Substitutions in a nanobody against an anti-sigma factor antagonist from Saccharothrix

The target was an anti-sigma factor antagonist from Saccharothrix, possibly a single domain of it, and the binder was a nanobody (VHH) of 116 residues.

Target sequence: MVDPVAGVTATITLHRSVSVVVVRGEVDAATVPVVHTALSAELDRHPRRLVVDLTGVEFIDPTGLRLLADTTQRGERSGTAVAVSASHLAVLRPMRLTGLDQAMTVRGSVDEAVTELLARRSG

Starting nanobody sequence: EVQLVESGGGLVQAGGSLRLSCAASGSTISNNIMGWYRQAPGKQRVVVASILDGDITFYSNSVKGRFTISRDNAKNTVYLQMNSLKPEDTAVYYCWLMETVTGQYWGQGTQVTVSS

The predicted pose of the binder on its target:
């Protein structure tokens, strides 16, 4: 059993047969290891599609932003199409400030992110 | 205090190249997200490129393939190599550093003018 680290949980589930890592709480240097472990475990299964669900995240710092960027790049290298779901400005604004929202697929809900990934064809 | 000093701007013909530099003091660039924004006359300041630790980079669609962000950690300096410049790239370019999501710092800006 993984003890909750200061305000974050990360669980793996399925939505319309797409892998979803559901993150809740705050993502920062103290909590990133929990999120990183879940994301790495799922990426190592080589799914075709992955949604990182941040709709339950109310804070992300630069360490968390690096984790998202790394996850997307790992997906690109391994053939996993990655999307982020996020709705809080505390997540969306830092992504806009860094330009990560232009480098990643970002949608307001898990269902929207899944719909986008299912509609895409990558060659 | 964190200070960012840009250099390398100027007037260049379309198709030309410029290299912008941003020397940082008061904070170590290797531990932070850094980037370049630009502001064209009458427009909002927008991100052009960013670089994270581990040299993970992102570019706006308007500059992807033409601009390259890089850094030299020993000199505490970030660079923007701008190739195949277009008149639409004319703007004041700002170096930017994020220590925390609310702790951002800006340089004074350097003018880039691309003539046709």
């Amino acid at each position: 059993m993984v003890d909750p680290v200061a305000g974050v949980t990360a669980t793996i589930t399925l939505h319309r047969s797409v892998s979803v890592v559901v993150v809740r709480g705050e993502v920062d240097a103290a909590t990133v290891p929990v999120v990183h472990t879940a994301l790495s475990a799922e990426l190592d299964r080589h799914p075709r599609r992955l949604v990182v669900d941040l709709t339950g995240v109310e804070f992300i710092d630069p360490t968390g932003l690096r984790l998202l960027a790394d996850t997307t790049q790992r997906g690109e290298r391994s053939g996993t199409a990655v999307a982020v779901s996020a709705s809080h400005l505390a997540v969306l604004r830092p992504m806009r400030l860094t330009g990560l929202d232009q480098a990643m697929t970002v949608r307001g809900s898990v269902d929207e992110a899944v719909t986008e990934l299912l509609a895409r064809r990558s060659g | 205090e964190v200070q960012l000093v840009e250099s390398g701007g100027g007037l260049v013909q379309a198709g030309g190249s410029l290299r912008l530099s941003c020397a940082a003091s008061g904070s170590t660039i290797s531990n932070n997200i850094m980037g370049w924004y630009r502001q064209a006359p009458g427009k909002q300041r927008v991100v052009v490129a960013s670089i994270l630790d581990g040299d993970i980079t992102f570019y706006s669609n308007s500059v992807k393939g033409r601009f390259t962000i890089s850094r030299d950690n020993a000199k505490n300096t970030v660079y923007l190599q701008m190739n195949s410049l277009k008149p639409e790239d004319t703007a004041v370019y700002y170096c930017w550093l994020m220590e925390t999501v609310t702790g951002q710092y800006w340089g004074q800006g350097t003018q880039v003018t691309v003539s046709s």

The site on the target was formed mainly by two helical stretches, Pro62 to Gln73 and Ala90 to Ala103, the second interrupted by a loop at Gly99; the loop Phe59 to Asp61 lay at its edge. Nonpolar residues (Pro62, Leu65, Ala69, Leu97, Leu100) sat beside charged ones (Arg66, Asp70, Arg93). Nanobody residues were numbered sequentially along the chain. In the starting design, Ile33 of CDR1 packed against target Pro62, Leu65 and Thr98. The side chains of Tyr37 and Ser50 hydrogen-bonded to the target backbone at Leu97 and Thr98. Leu52, Asp53, Ile56 and Phe58 of CDR2 covered the stretch from Arg66 to Ala103, while Trp96, Met98 and Val101 of CDR3 lay near Asp61, Pro94 and Leu97. All structures, contacts and outcomes below were computed by a structural model, not measured; they are plausible but unverified.

1. The first design carried two CDR2 substitutions, Leu52Phe and Ile56Leu. In the starting design, Leu52 touched only target Arg66, and Ile56 packed against Ala69, Asp70 and Gln73. The design came out far ahead in the prediction and became the template. Phe52 now reached Leu65, Arg66, Ala69, Thr98 and Leu100, whereas Leu56 kept the contacts of its predecessor. Phe58 also gained Thr72, and the backbone of Asn61 a hydrogen bond to Gln102. The larger aromatic side chain probably filled more of the nonpolar surface, although the two substitutions were not separated.

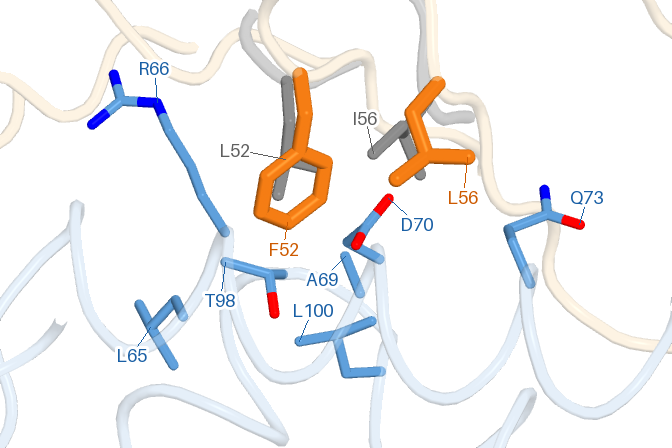
Close-up of Leu52Phe and Ile56Leu, with the old side chains in gray, the new ones in orange and target residues, including Leu65, Arg66, Ala69 and Leu100, in blue. Throughout, dashed lines are the polar contacts of just the one model drawn; the text counts only contacts that most of the models share.

2. The next design combined Phe58Tyr in CDR2 with Thr100Tyr and Val101Met in CDR3. In the template, Phe58 packed against target Ala69, Thr72, Leu100 and Ala103; Thr100 only grazed Pro62; Val101 lay on Asp61 and Pro94. This design came out far behind in the prediction, and the template stood. Tyr58 touched only Gly99 and Ala103, Tyr100 reached Asp61, and Met101 shifted to Phe59. The Asn61 hydrogen bond to Gln102 was lost. The added hydroxyl at 58 may have suited the nonpolar surface poorly, but any of the three changes could have contributed.

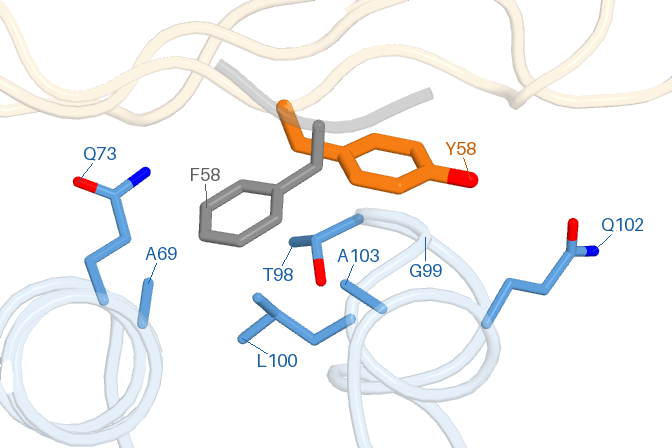
Close-up of Phe58Tyr beside target residues Ala69, Gly99, Leu100 and Ala103.

3. Here Asn32Asp in CDR1 was paired with Ser50Glu in CDR2. Asn32 had little contact with the target, passing near Arg66, whereas the side chain of Ser50 hydrogen-bonded to the backbone of Thr98. The prediction placed the design far behind, so the template was kept. Neither new residue could be positioned reliably against the target. Glutamate is larger than serine and charged, and may not have fitted where the small hydroxyl had been, though the contribution of Asp32 remained unknown.

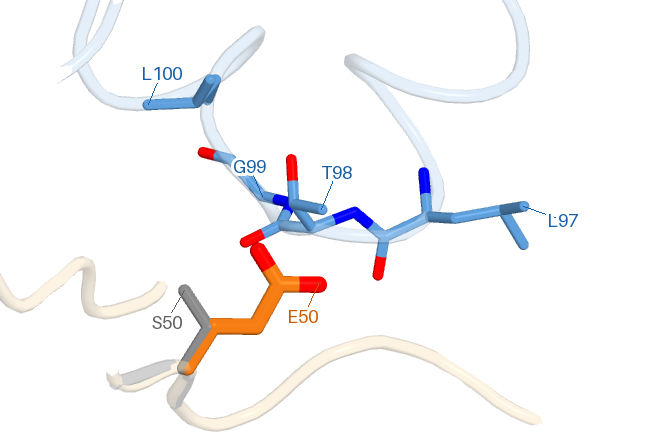
Close-up of Ser50Glu, with the variant laid onto the earlier design's pose, near target residues Leu97, Thr98, Gly99 and Leu100.

4. A single substitution followed in CDR2, Asp53Pro. Asp53 packed against target Arg66 and formed a salt bridge with it. In the prediction the new design came out ahead, and it replaced the template. Pro53 still packed against Arg66, but without a charge it could not keep the salt bridge. The listed contacts therefore did not explain the gain; they showed only that this ion pair was not needed for a better predicted result.

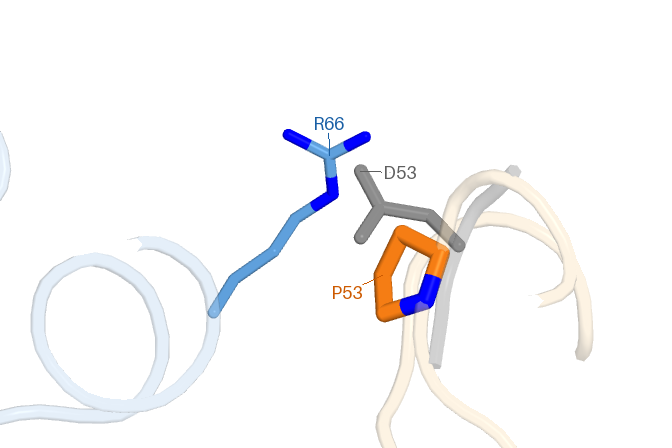
Close-up of Asp53Pro beside target residue Arg66.

5. Three substitutions were then made together: Leu56Ile in CDR2, and Glu99Val and Gln104Arg in CDR3. Leu56 packed against target Ala69, Asp70 and Gln73, while Glu99 and Gln104 made only marginal contact with Pro62 and Leu97 respectively. The design came out behind in the prediction, leaving the template in place. Ile56 kept all three contacts, Val99 remained marginal, and Arg104 packed against Leu97. Val47 gained Gly99 and Val101 gained Pro62, but Trp96 lost Leu97. That loss may have mattered; the contacts did not show which substitution was responsible.

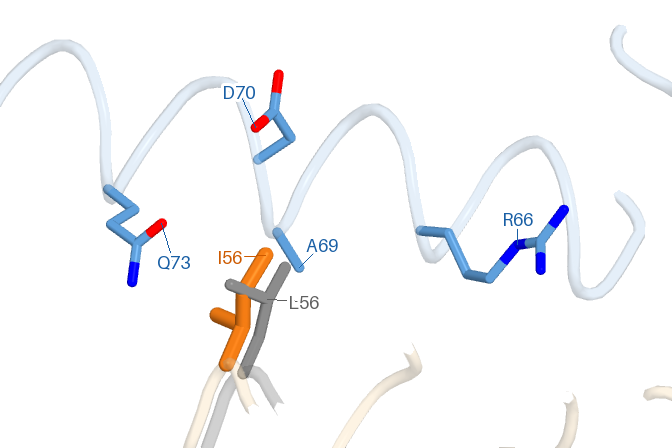
Close-up of Leu56Ile beside target residues Arg66, Ala69, Asp70 and Gln73.

6. This design joined Phe58Leu in CDR2 to Val101Thr and Gln104Glu in CDR3. Phe58 covered target Ala69, Thr72, Leu100 and Ala103, Val101 packed against Asp61 and Pro94, and Gln104 lay loosely near Leu97. The design came out ahead in the prediction and was taken forward as the template. Leu58 kept only Leu100 and Ala103, and Thr101 made no more than glancing contacts. Glu104, however, packed against Leu97 and formed a salt bridge with Arg93. Pro53 gained Pro62 as Met98 lost it. The new pairing of opposite charges offered a likely reason, but the gain belonged to the three substitutions jointly.

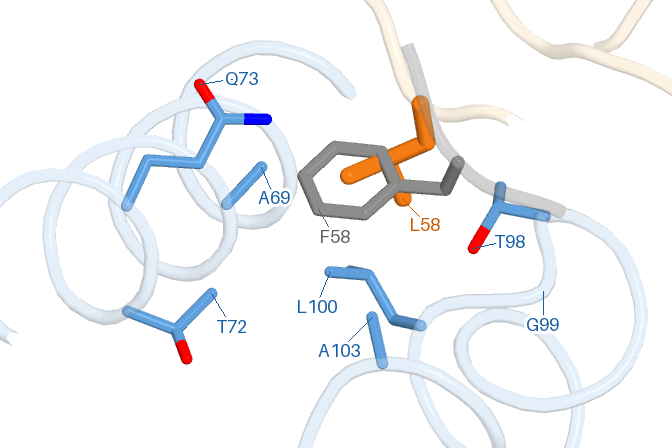
Close-up of Phe58Leu beside target residues Ala69, Thr72, Leu100 and Ala103.

7. Two neighbouring CDR2 positions were changed together, Phe52Glu and Leu56Tyr. Phe52 packed against target Leu65, Arg66, Ala69, Thr98 and Leu100; Leu56 packed against Arg66, Ala69, Asp70 and Gln73. The outcome was far behind in the prediction, and the template was unchanged. Neither replacement settled into a dependable position. A charged glutamate was probably a poor substitute for phenylalanine among nonpolar residues, although the share due to Tyr56 could not be told.

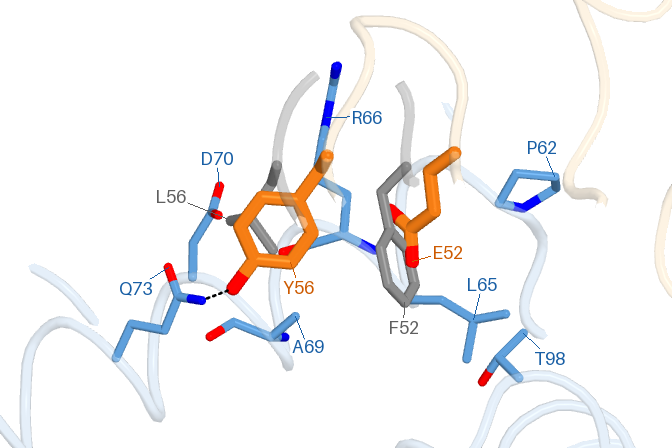
Close-up of Phe52Glu and Leu56Tyr beside target residues including Leu65, Arg66, Ala69 and Gln73.

8. Phe52Gly was tested alone. It removed the side chain that lay across target Leu65, Arg66, Ala69, Thr98 and Leu100. On its own, this substitution put the design far behind in the prediction, and the template was retained. Gly52 had no reliably placed contact with the target. Since glycine has no side chain with which to cover the nonpolar surface, the loss of bulk was the likely cause.

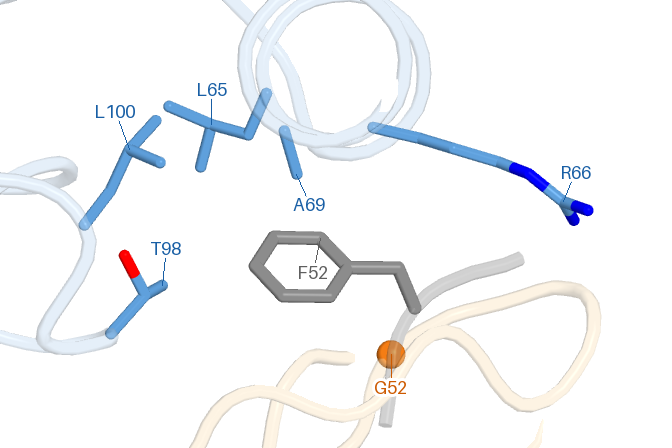
Close-up of Phe52Gly beside target residues Leu65, Arg66, Ala69, Thr98 and Leu100.

9. The substitutions Leu58Tyr, Met98Leu and Glu104Gln were combined. In the template, Leu58 packed against target Leu100 and Ala103, Met98 against Leu65, Pro94 and Leu97, and Glu104 paired with Arg93 while also packing against Leu97. The design fell far behind in the prediction, so the template did not change. Tyr58 touched Gly99 and Ala103, Leu98 and Gln104 both retained only Leu97, and Pro53 lost Arg66. Uncharged glutamine could not replace the salt bridge, a plausible part of the loss, but the three effects were not separated.

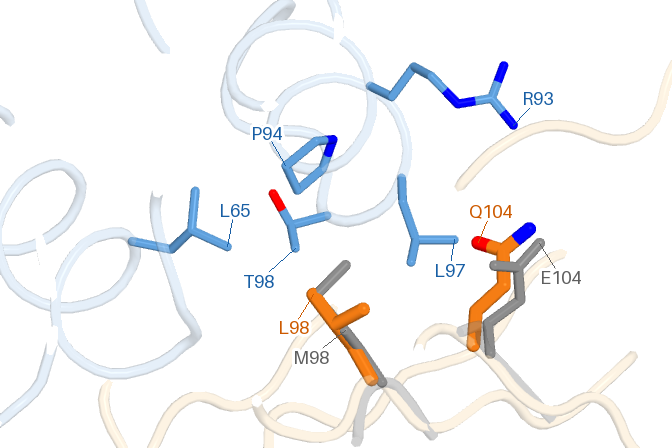
Close-up of Met98Leu and Glu104Gln beside target residues Leu65, Arg93, Pro94, Leu97 and Thr98.

10. In CDR3, Trp96Leu was made alone. Trp96 packed against target Leu97 and Thr98. The resulting design came out behind in the prediction, and the template was kept. Leu96 hardly reached Leu97, while Pro53 lost Arg66 and Trp106 lost Leu97. Leucine is smaller than tryptophan and not aromatic, so it probably covered too little of the surface here.

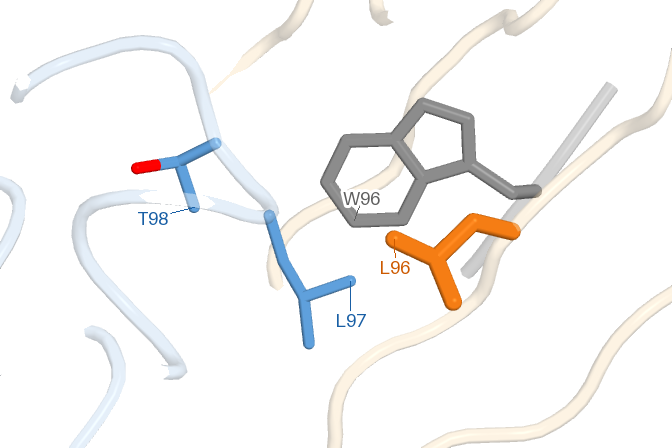
Close-up of Trp96Leu beside target residues Leu97 and Thr98.

11. Asn31Ile in CDR1, Phe52Glu in CDR2 and Trp96Thr in CDR3 were introduced together. Asn31 only skirted target Pro62, Phe52 packed against Leu65, Arg66, Ala69, Thr98 and Leu100, and Trp96 covered Leu97 and Thr98. The prediction put this design far behind, and the template held. None of the three new residues had a trustworthy placement. The loss of two large aromatic side chains was a reasonable explanation, without showing how much each mattered.

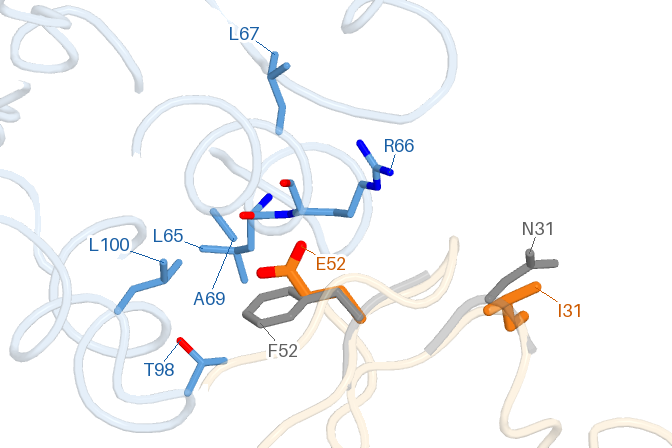
Close-up of Phe52Glu and Asn31Ile, with the variant laid onto the earlier design's pose, near target residues including Leu65, Arg66, Ala69 and Leu100.

12. Phe52His retained an aromatic ring at position 52, where phenylalanine had touched target Leu65, Arg66, Ala69, Thr98 and Leu100. It nevertheless came out far behind in the prediction, and the template remained. His52 still packed against Arg66 and Thr98 but lost Leu65, Ala69 and Leu100, all nonpolar; Pro53 lost Arg66 as well. Histidine is more polar than phenylalanine, which probably made it less suited to this surface.

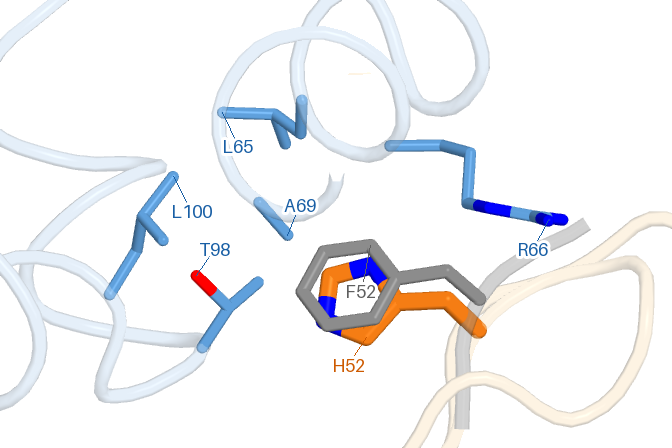
Close-up of Phe52His beside target residues Leu65, Arg66, Ala69, Thr98 and Leu100.

13. Phe52Gly returned, now accompanied by Leu56Ala. Besides the broad contacts of Phe52, this affected those of Leu56 with target Arg66, Ala69, Asp70 and Gln73. The design came out far behind in the prediction, and the template stayed as it was. Neither small residue was confidently placed. The loss of side-chain bulk at both positions was the likely reason; because Phe52Gly alone had also fallen far behind, the contribution of Ala56 stayed unclear.

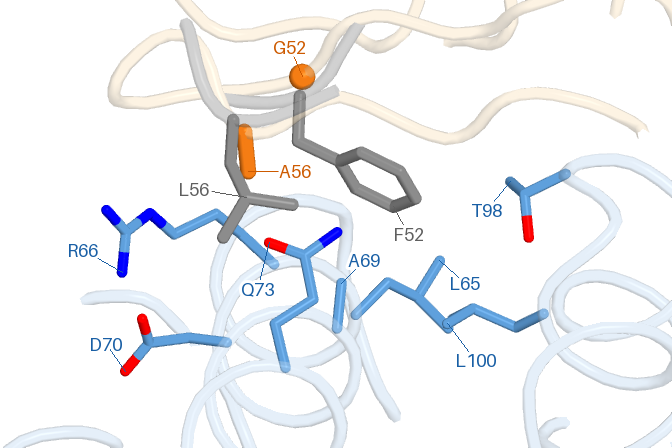
Close-up of Phe52Gly and Leu56Ala, with the variant laid onto the earlier design's pose, near target residues including Leu65, Ala69, Asp70 and Gln73.

14. One substitution was made in each CDR: Asn31Thr, Leu58Ile and Trp96Met. Asn31 was marginal near target Pro62, Leu58 packed against Leu100 and Ala103, and Trp96 against Leu97 and Thr98. The design came out behind in the prediction, and the template was not replaced. Ile58 preserved both contacts of Leu58, but Thr31 and Met96 held no lasting contact. Thr101 gained Leu65 and Pro62, while Pro53 lost Pro62 and Arg66. Loss of the aromatic side chain at 96 may have contributed, though it was not tested separately here.

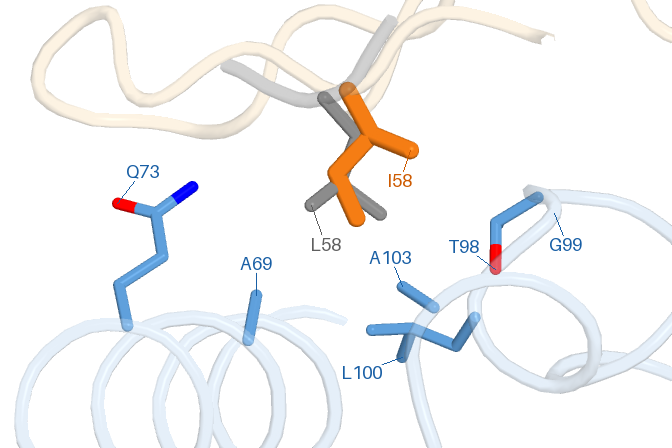
Close-up of Leu58Ile beside target residues Ala69, Gly99, Leu100 and Ala103.

15. Ser50His was examined by itself. The side chain of Ser50 hydrogen-bonded to the backbone of target Thr98. The substitution left the design far behind in the prediction, and the earlier template was kept. His50 had no well-defined position. Histidine can also form hydrogen bonds, so its greater size was the more likely difficulty.

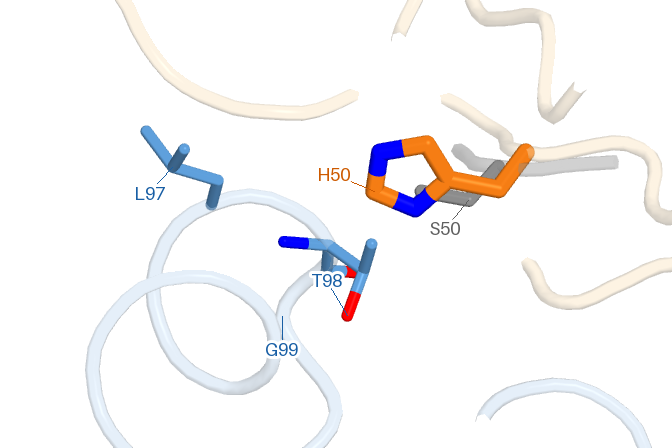
Close-up of Ser50His beside target residues Leu97, Thr98 and Gly99.

16. Leu56Gly was likewise a single substitution, removing a side chain that packed against target Arg66, Ala69, Asp70 and Gln73. The design came out behind in the prediction, and the template persisted. Gly56 made only slight contact with Arg66, and Pro53 also lost its contact there. The missing nonpolar bulk probably accounted for the decline.

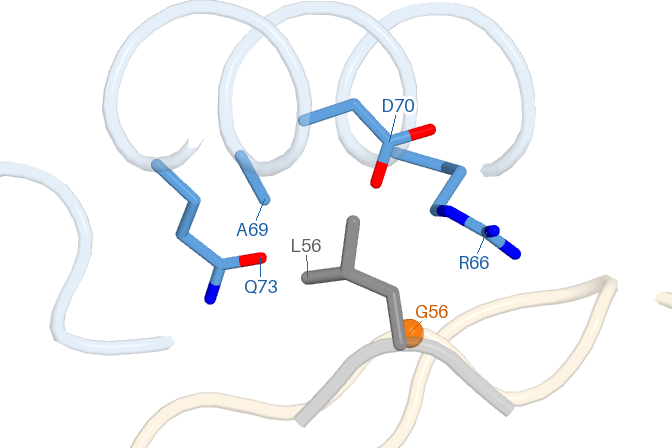
Close-up of Leu56Gly beside target residues Arg66, Ala69, Asp70 and Gln73.

17. Ser50Glu was now combined with Glu104Leu. Ser50 supplied the hydrogen bond to the Thr98 backbone, and Glu104 paired with target Arg93 and packed against Leu97. The design came out far behind in the prediction, with no change of template. Glu50 merely approached Thr98, and Leu104 kept Leu97 but, being uncharged, not the salt bridge. Leu58 gained Ala69 and Gln73, yet Ile33 and Phe52 lost Thr98 and Tyr37 lost its packing on Leu97. Both lost polar interactions may have mattered, in unknown proportion.

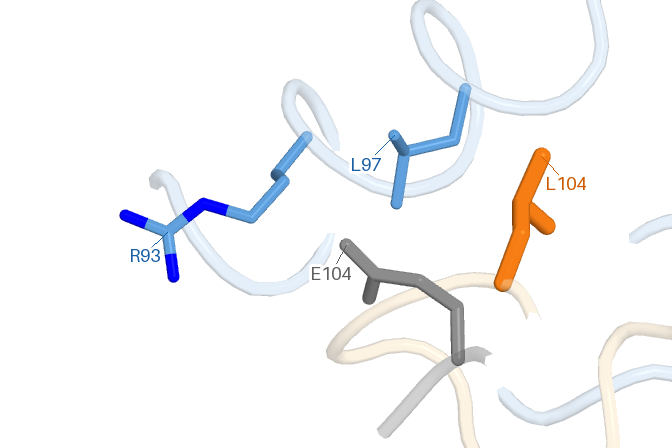
Close-up of Glu104Leu beside target residues Arg93 and Leu97.

18. Leu58Tyr and Glu104Gln were paired, this time with Met98 intact. Leu58 packed against target Leu100 and Ala103; Glu104 contacted Leu97 and formed the salt bridge with Arg93. Again the prediction placed the design far behind, and the template was preserved. Tyr58 packed against Gly99 and Ala103 and gained a hydrogen bond to Gln102, while Gln104 kept only Leu97. The new hydrogen bond evidently did not compensate in the model. Loss of the charge pair was one probable factor, but Tyr58 was not isolated from it.

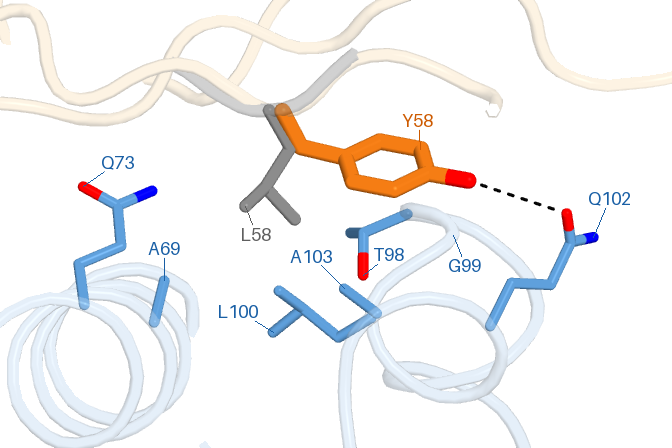
Close-up of Leu58Tyr beside target residues Gly99, Leu100, Gln102 and Ala103.

19. Finally, Trp96Phe exchanged one aromatic residue for another where Trp96 packed against target Leu97 and Thr98. The design came out level with the template in the prediction and did not replace it. Phe96 kept Leu97 but not Thr98, and Pro53 lost Arg66. The retained aromatic side chain probably preserved enough of the nonpolar contact.

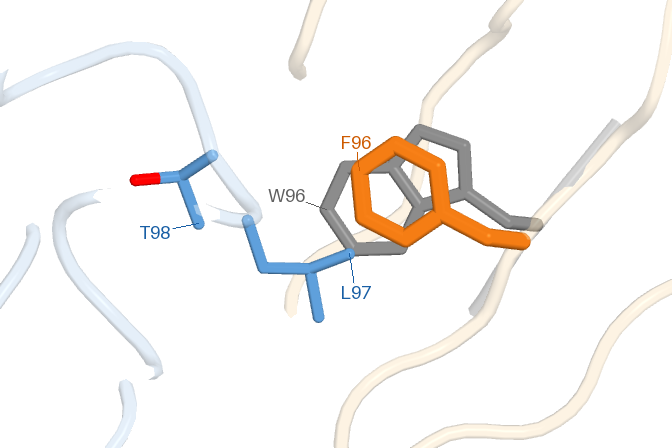
Close-up of Trp96Phe beside target residues Leu97 and Thr98.

The best design overall was therefore the sixth, which combined Leu52Phe, Asp53Pro, Ile56Leu, Phe58Leu, Val101Thr and Gln104Glu. It came out far ahead of the starting nanobody in the prediction, with a confidently modelled interface.

Final nanobody sequence: EVQLVESGGGLVQAGGSLRLSCAASGSTISNNIMGWYRQAPGKQRVVVASIFPGDLTLYSNSVKGRFTISRDNAKNTVYLQMNSLKPEDTAVYYCWLMETTTGEYWGQGTQVTVSS

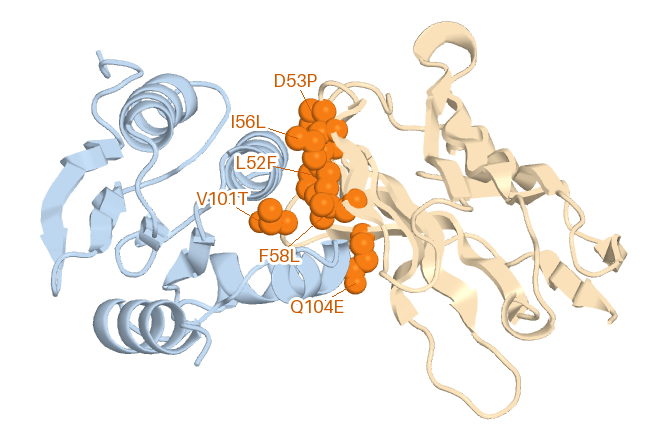
The whole final complex, with the target in pale blue, the binder in pale orange and the side chains that differ from the start as orange spheres.

Taken together, the predictions favored a binder that set nonpolar side chains against the target's two helical stretches and placed a few polar groups precisely. Position 52 called most clearly for phenylalanine: glycine and histidine each fell far behind alone, and glutamate did so in combinations. Position 56 favored a nonpolar side chain of leucine's size, since glycine alone was worse; isoleucine kept the same contacts but was not tested alone against leucine. At 58, leucine served well, whereas every design with tyrosine fell far behind, always alongside other changes.

Position 50 favored a small hydroxyl-bearing serine facing the Thr98 backbone. Histidine alone was strongly disfavored, as were both combinations containing glutamate. Position 96 favored an aromatic residue, with phenylalanine level with tryptophan and leucine behind. Glutamate at 104 suited Arg93 by charge, and the designs that removed it fell far behind, though never through that change alone. Proline at 53 was favored over aspartate for reasons the contacts left open. Ile33, Tyr37 and Met98 also lined the modelled interface; the first two were never varied, and Met98 only in combination. For this target, the predictions advised against polar or very small residues at 52, loss of bulk at 56, and large replacements for Ser50.